A tryptophan sits in a loop of the S-protein homolog from Linum, beside strands that carry cysteines, tyrosines and small hydrophobic side chains. This patch is the target site for an antibody Fv.

Target sequence: MTTTTTVTAAAWTVAVAVLLTMGWSADGQIVKTTDVTVTNWLSKGQDLTMHCKSKEDDLGEQVLHKLGTFSWHFIPNFFGKTLFFCSFSWDGSGGNRYFDIYVEKRDKDRCTDCKWIVSEVGPCWYNATTAAYDVCYGYKSSLL

Starting Fv: VH: QVQLQQSGTELKKPGASVKISCKATGYTVTDYYTEWIKQRPGHGLEWIGEIELEVNFRNYNENFKGKATFTANTSSNTVYMQLSSLTSEDSAVYYCARSEGHTYIDYWGQGTLVTVSA VL: DIVMTQSQKFMSTSVGDRVSVTCKASQNIEDALAWYQEKPGQSPKTLIYSASNRFSGVPDRFTGSASGTDFTLTITNVQSEDLAEYFCQQYYTFSKTFGGGTKLEIK

Computed backbone of the complex, before any changes:
Amino acid sequence: MTTTTTVTAAAWTVAVAVLLTMGWSADGQIVKTTDVTVTNWLSKGQDLTMHCKSKEDDLGEQVLHKLGTFSWHFIPNFFGKTLFFCSFSWDGSGGNRYFDIYVEKRDKDRCTDCKWIVSEVGPCWYNATTAAYDVCYGYKSSLL
Amino acid sequence: QVQLQQSGTELKKPGASVKISCKATGYTVTDYYTEWIKQRPGHGLEWIGEIELEVNFRNYNENFKGKATFTANTSSNTVYMQLSSLTSEDSAVYYCARSEGHTYIDYWGQGTLVTVSA
Amino acid sequence: DIVMTQSQKFMSTSVGDRVSVTCKASQNIEDALAWYQEKPGQSPKTLIYSASNRFSGVPDRFTGSASGTDFTLTITNVQSEDLAEYFCQQYYTFSKTFGGGTKLEIK
């Protein structure tokens, strides 16, 4: 049925393990972790192939079956630099589609549990205020 | 047989709201998208938005954000659209319709006439 | 938003003729285009999806085609029951948009 895959990147694993998810920082302050979850919402039951990277971490290729999920967590960097960008593909996509799934300027103040569904048209963000996936984006321009 | 049965004609005053029902037979509303379309005389068709109920996906045309709200009662296999703060610009025929996803429409409701007059 | 332009608002034809209804997208939409037919007094119905695929039950005399951003619905051997308004719609982006419609009259 629905499959869930959770990966902690090596650099983020060390930071998360030391800080606990909600409990510690280097100066004794509580430091929030951020979770990102991607759900395969392709309309025809296709598998979603995704590959997300940041400057520090390569999360590896993930294949999500229908409604399958992939999650990871990290601590956002105050130098404004945390960015995870992803490629997405599926049978019939004609190549890779790209989206910056986490951008600190856009996302830091709106979610710490940042949930996305991904369809052929683009990703949609879960808005906790409305309890719906109602903030949608197009994929970035093709590099082809 | 796939059918979408809409509620009947509505006569409203400016400032009121209206709730249009769309009852599906021949399929389960949680398995498909429900689309909403506005048709004013002389203005063609205007897409209002769509709702999907399994993950609670909602996608509104920007021109209808704040105007239209989609809800559903899955036990009665019915989807609703509410229009708020009615003006004469909201006088139109409104259609619900079905699609398999974010794609073409495969079945249309019969339409609901809403008339807003002072 | 993607603008879908149907430049001919009205067209007249005769039974047995061939007529083409056109629709132009303001940007590339691949094949994410549908054609709908609205007869007087009836709700719309779907004719074509994915630019060129006929929906179930649609006669062979309706064909859809595309060249770049120019889309065409061709009706051959026009029948009196083809009196209708024809709309294109793109579904390439999250904001789906209709063309302005083309009314086909039969003389």

Every structure and binding verdict here comes from computation, not from experiment. Binder residues carry H: for the heavy chain or L: for the light chain, target residues have no prefix, and numbering is sequential along each chain. Each variant is compared with its parent sequence, the best design up to that point.

## Variant 1: CDR-L3

Would you expect L:Y92I with L:F94R to destabilise the complex?

Result: Yes, the predicted complex is far less stable.

In the parent, L:F94 rests against V121, G122, C124, C136 and Y137, while L:Y92 only grazes V121. The variant has no reliable pose. A charged arginine plausibly suits this largely nonpolar patch poorly, though either mutation could contribute.

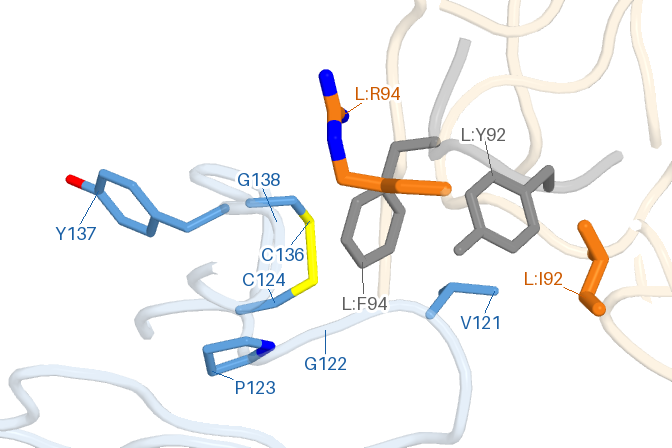
L:F94R and L:Y92I near V121, C124, C136 and Y137, with old side chains gray, new ones orange and target residues blue. The close-ups each come from a single predicted structure, whose polar contacts are dashed; the description keeps to bonds found in a majority of the models.

## Variant 2: Both third loops

Suppose H:H102L and L:F94W are present. Does the Fv become a poorer binder?

Result: Yes, it is predicted to be much poorer.

Both original residues touch V121, and after the swap the Fv cannot be placed with confidence. Tryptophan may be too bulky for the phenylalanine's spot, or leucine may be a poor substitute for a flat ring.

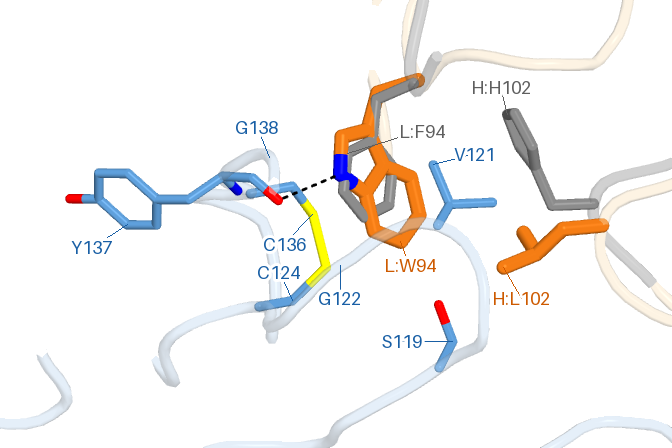
L:F94W and H:H102L beside S119, V121, C124 and C136.

## Variant 3: Exchanging rings

A colleague thinks H:Y33H with H:H102F binds more poorly than the parent. Do you agree?

Result: No, predicted binding is far stronger.

H:Y33 hydrogen-bonds to W41, whereas the new histidine packs against it. H:H102 touches only V121, but phenylalanine also reaches W41 and S119. The larger, less polar ring probably covers this surface better, although the two effects cannot be separated. Both mutations join the parent sequence.

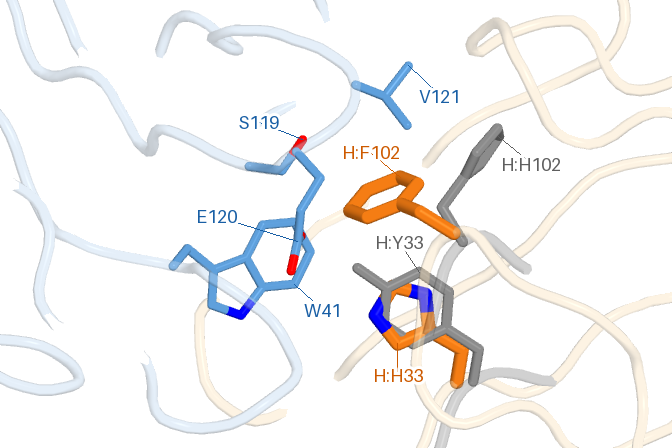
H:H102F and H:Y33H with W41, S119, E120 and V121.

## Variant 4: Glycines in CDR-H2

Is H:F57G with H:R58G a favourable change?

Result: No, it is computed to be highly unfavourable.

H:F57 lies against W41, I117, C124, Y133 and C136, and the backbone of H:R58 hydrogen-bonds to that of Y133. With glycines, no convincing pose emerges. They remove a large hydrophobic surface and may also loosen the backbone pairing.

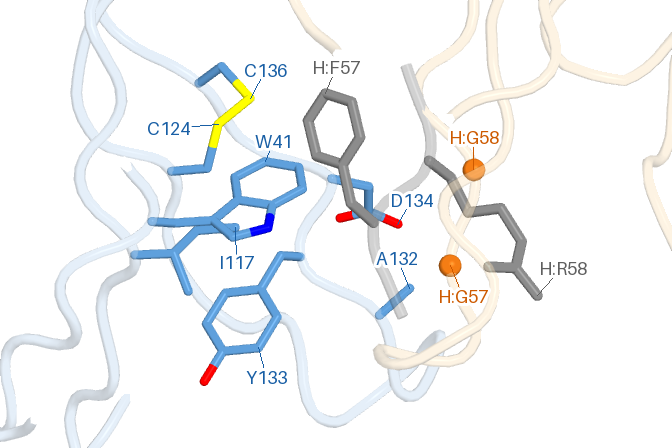
H:F57G and H:R58G laid onto the parent's pose, near W41, I117, C124 and Y133.

## Variant 5: Around W41

With H:E52P and H:F102L, would you call the binder stronger or weaker?

Result: Much weaker, by prediction.

Both parent residues touch W41, and H:F102 also meets S119 and V121. The variant's placement is uncertain. Proline could distort CDR-H2, while leucine gives up an aromatic face.

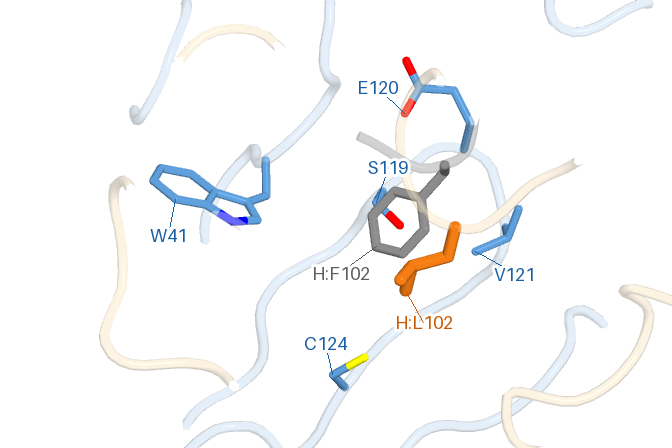
H:F102L beside W41, S119 and V121.

## Variant 6: Two valines

Would H:F57V with L:T93V be worth keeping?

Result: No, predicted binding declines sharply.

L:T93 merely brushes V121, whereas H:F57 spans the hydrophobic surface from W41 to C136. No dependable pose remains. Shrinking the phenylalanine is the likelier cause, but it is not tested alone.

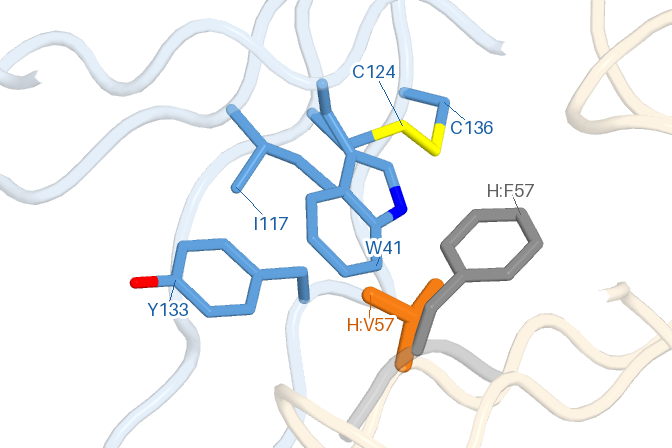
H:F57V among W41, I117, C124, Y133 and C136.

## Variant 7: The V121 neighbours

Would you expect H:F102G with L:F94L to destabilise the complex?

Result: Yes, modelled stability falls steeply.

The parent's two phenylalanines both contact V121, and without them the Fv finds no clear position. Glycine offers no side chain, and leucine, though hydrophobic, may not reproduce a ring's fit.

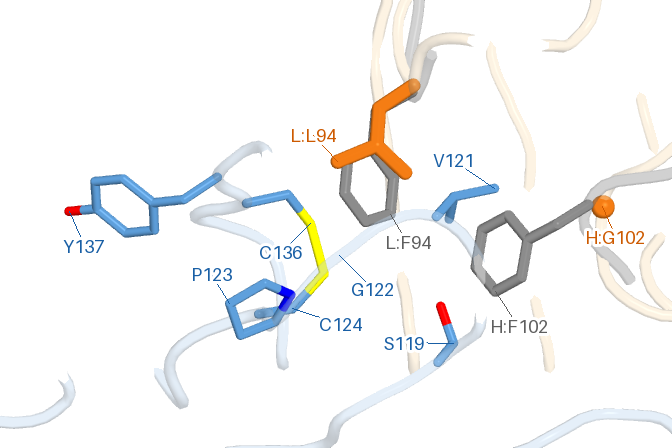
L:F94L and H:F102G near S119, V121, C124 and C136.

## Variant 8: CDR-H2 and CDR-L3

Suppose H:R58S and L:F94M are present. Is this a poorer binder?

Result: Yes, a far poorer one is predicted.

The parent pairs H:R58 with the Y133 backbone and sets L:F94 against C124 and C136. The variant's pose is too uncertain to read. Serine can in principle make the same backbone bond, so altered loop shape or the missing ring may be responsible.

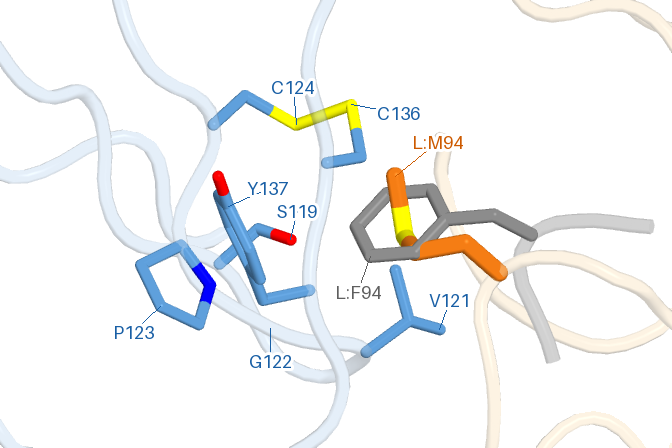
L:F94M with V121, C124, C136 and Y137.

## Variant 9: Shorter CDR-H2 side chains

A colleague expects H:V55A with H:R58N to bind more poorly. Does the prediction agree?

Result: Yes, computed binding is much poorer.

H:V55 touches W41 and H:R58 bonds to the Y133 backbone, but the variant yields no trustworthy pose. Alanine offers W41 less surface, and arginine may support the loop in ways its contacts do not reveal.

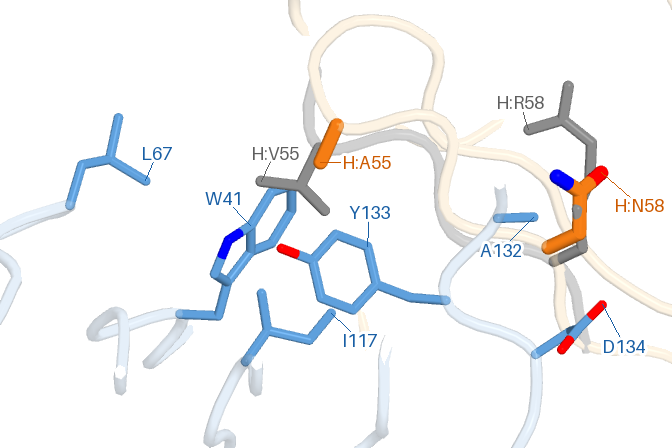
H:V55A and H:R58N near W41, I117, A132 and Y133.

## Variant 10: Adding polar groups

Is H:F102Y with L:F94Q favourable for binding?

Result: No, it is predicted to be very unfavourable.

Tyrosine keeps the contacts with W41, S119 and V121. Glutamine still touches V121 and C136 and hydrogen-bonds to the Y137 backbone, but loses G122 and C124. The new bond apparently fails to repay the lost packing, though tyrosine's hydroxyl could also carry a cost.

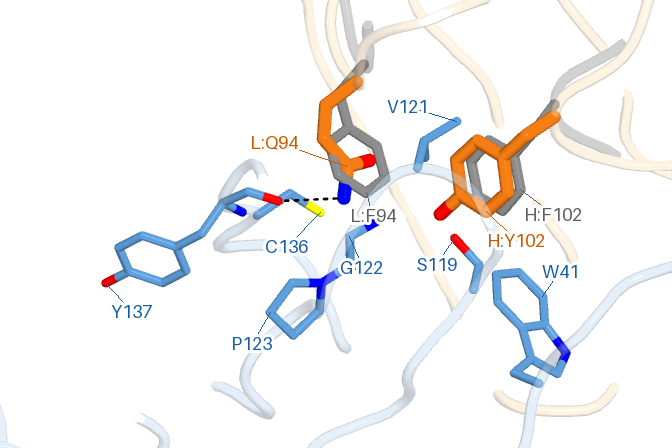
L:F94Q and H:F102Y beside W41, V121, C136 and Y137.

## Variant 11: Aliphatic swaps

Do H:H33V and H:N56L make a stronger or weaker binder?

Result: A far weaker one, as modelled.

Valine loses the histidine's contact with W41. Leucine keeps the backbone bond to Y133, but gives up asparagine's hydrogen bond to the A131 backbone and its packing against A132. That stretch of strand seems to prefer a small polar partner.

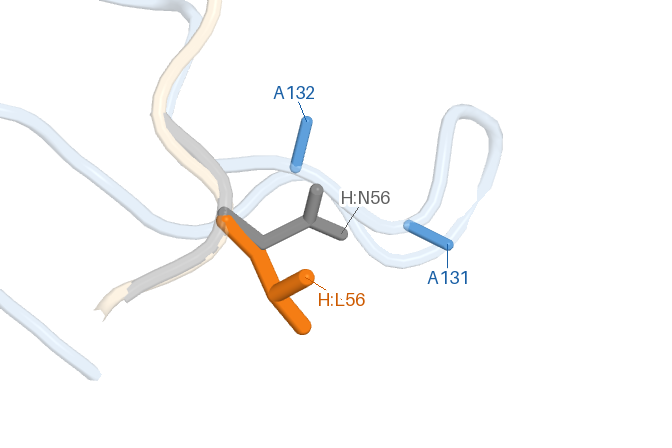
H:N56L next to A131 and A132.

## Variant 12: Aromatic swaps

Would H:N56W with L:Y92F be worth adopting?

Result: No, expected binding declines.

Like leucine, tryptophan retains the Y133 backbone bond and loses A131 and A132. L:F92 skims V121 just as tyrosine does. H:V55 gains a contact with I117, which seemingly does not make up for the asparagine.

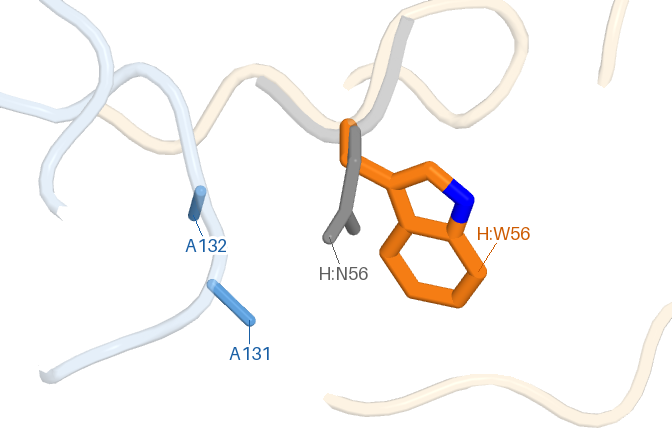
H:N56W next to A131 and A132.

## Variant 13: Larger CDR-H2 side chains

Would you expect H:E52Y with H:V55M to destabilise the complex?

Result: Yes, predicted stability drops.

Both positions touch W41 before and after, but H:F57 loses its contact with I117. The added bulk may nudge that ring out of place.

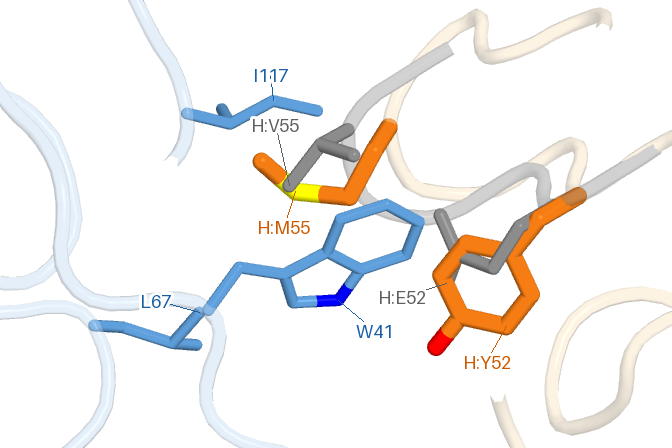
H:V55M and H:E52Y with W41, L67 and I117.

## Variant 14: CDR-H1 and CDR-H3

Suppose H:T28S and H:Y104A are present. Does the Fv become a poorer binder?

Result: No, it is predicted to be a better one.

Neither position makes steady contact with the target, before or after, so contacts do not explain the gain. An effect on loop shape is possible. Both mutations are carried forward.

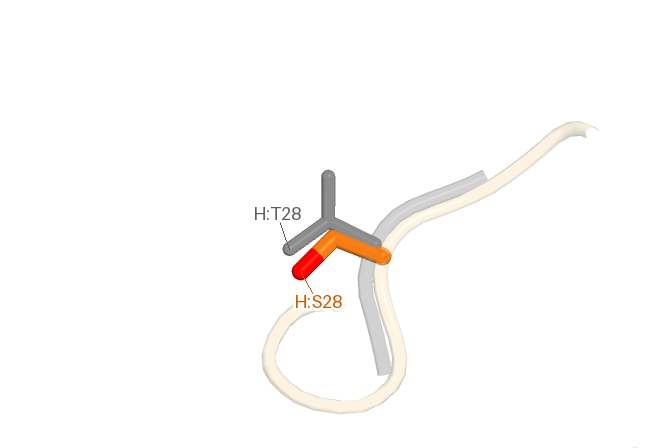
H:T28S, with no target residue close enough to draw.

## Variant 15: The ends of CDR-H3

A colleague suspects H:S99A with H:I105F binds more poorly. Would you agree?

Result: No, computed binding is stronger.

Neither the old nor the new residues engage the target steadily, and a salt bridge between L:E30 and R97 disappears. Contacts again leave the gain unexplained, though the mutations might brace the loop bearing H:F102. Both enter the parent sequence.

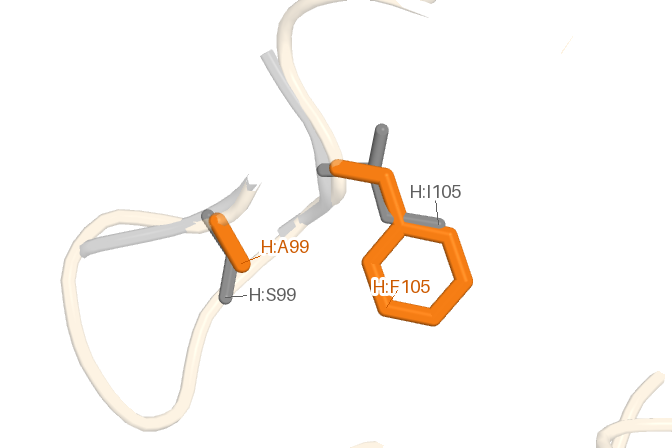
H:S99A and H:I105F, with no target residue close enough to draw.

## Variant 16: CDR-L3 revisited

Is L:Y92R with L:F94M a favourable change?

Result: No, the prediction is unfavourable.

Arginine replaces a glancing contact with V121 by a positive charge near R97, which probably repels it. Methionine keeps V121, G122, C124 and C136 but loses Y137, and H:F57 loses C136. Charge and packing may both contribute.

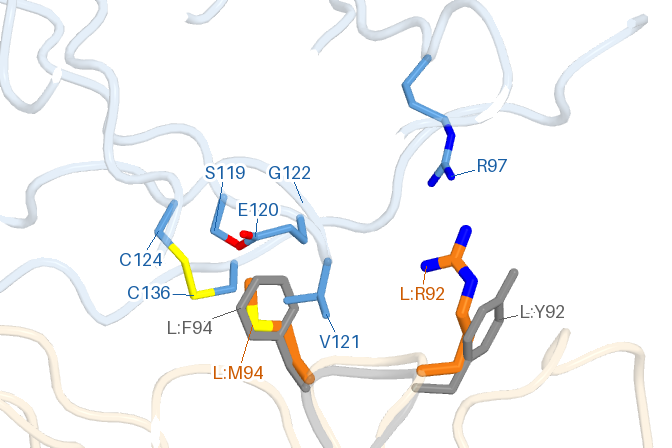
L:F94M and L:Y92R near R97, V121, C124 and C136.

## What this target wants

The best design is variant 15, which carries H:T28S, H:Y33H, H:S99A, H:H102F, H:Y104A and H:I105F. Its interface is confidently modelled, and it is predicted to bind far better than the starting Fv.

Final Fv: VH: QVQLQQSGTELKKPGASVKISCKATGYSVTDYHTEWIKQRPGHGLEWIGEIELEVNFRNYNENFKGKATFTANTSSNTVYMQLSSLTSEDSAVYYCARAEGFTAFDYWGQGTLVTVSA VL: DIVMTQSQKFMSTSVGDRVSVTCKASQNIEDALAWYQEKPGQSPKTLIYSASNRFSGVPDRFTGSASGTDFTLTITNVQSEDLAEYFCQQYYTFSKTFGGGTKLEIK

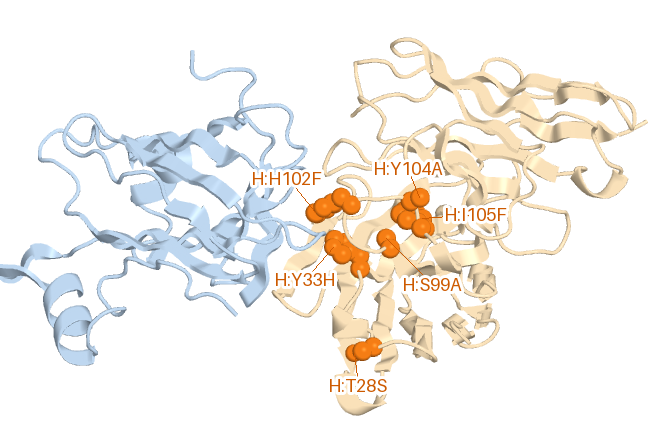
The final complex, with the target pale blue, the binder pale orange and side chains that differ from the start as orange spheres.

The predictions favour phenylalanines across the hydrophobic surface: H:F57 against W41, I117, C124 and C136, H:F102 against W41, S119 and V121, and L:F94 against V121, G122, C124, C136 and Y137. Around W41, they favour histidine at H:33 and the modest bulk of H:E52 and H:V55. Along the strand, they favour asparagine at H:56, bonded to the A131 backbone, with H:N56 and H:R58 both pairing with the backbone of Y133.

They disfavour variants that replace those phenylalanines, even with other aromatics, or that put glycine, proline or extra bulk into CDR-H2. The same goes for replacing H:R58 or placing a positive charge near R97. Heavy-chain loop positions outside the interface, by contrast, offer room for predicted gains. Every mutation here comes paired with another, so each single-position preference remains an inference.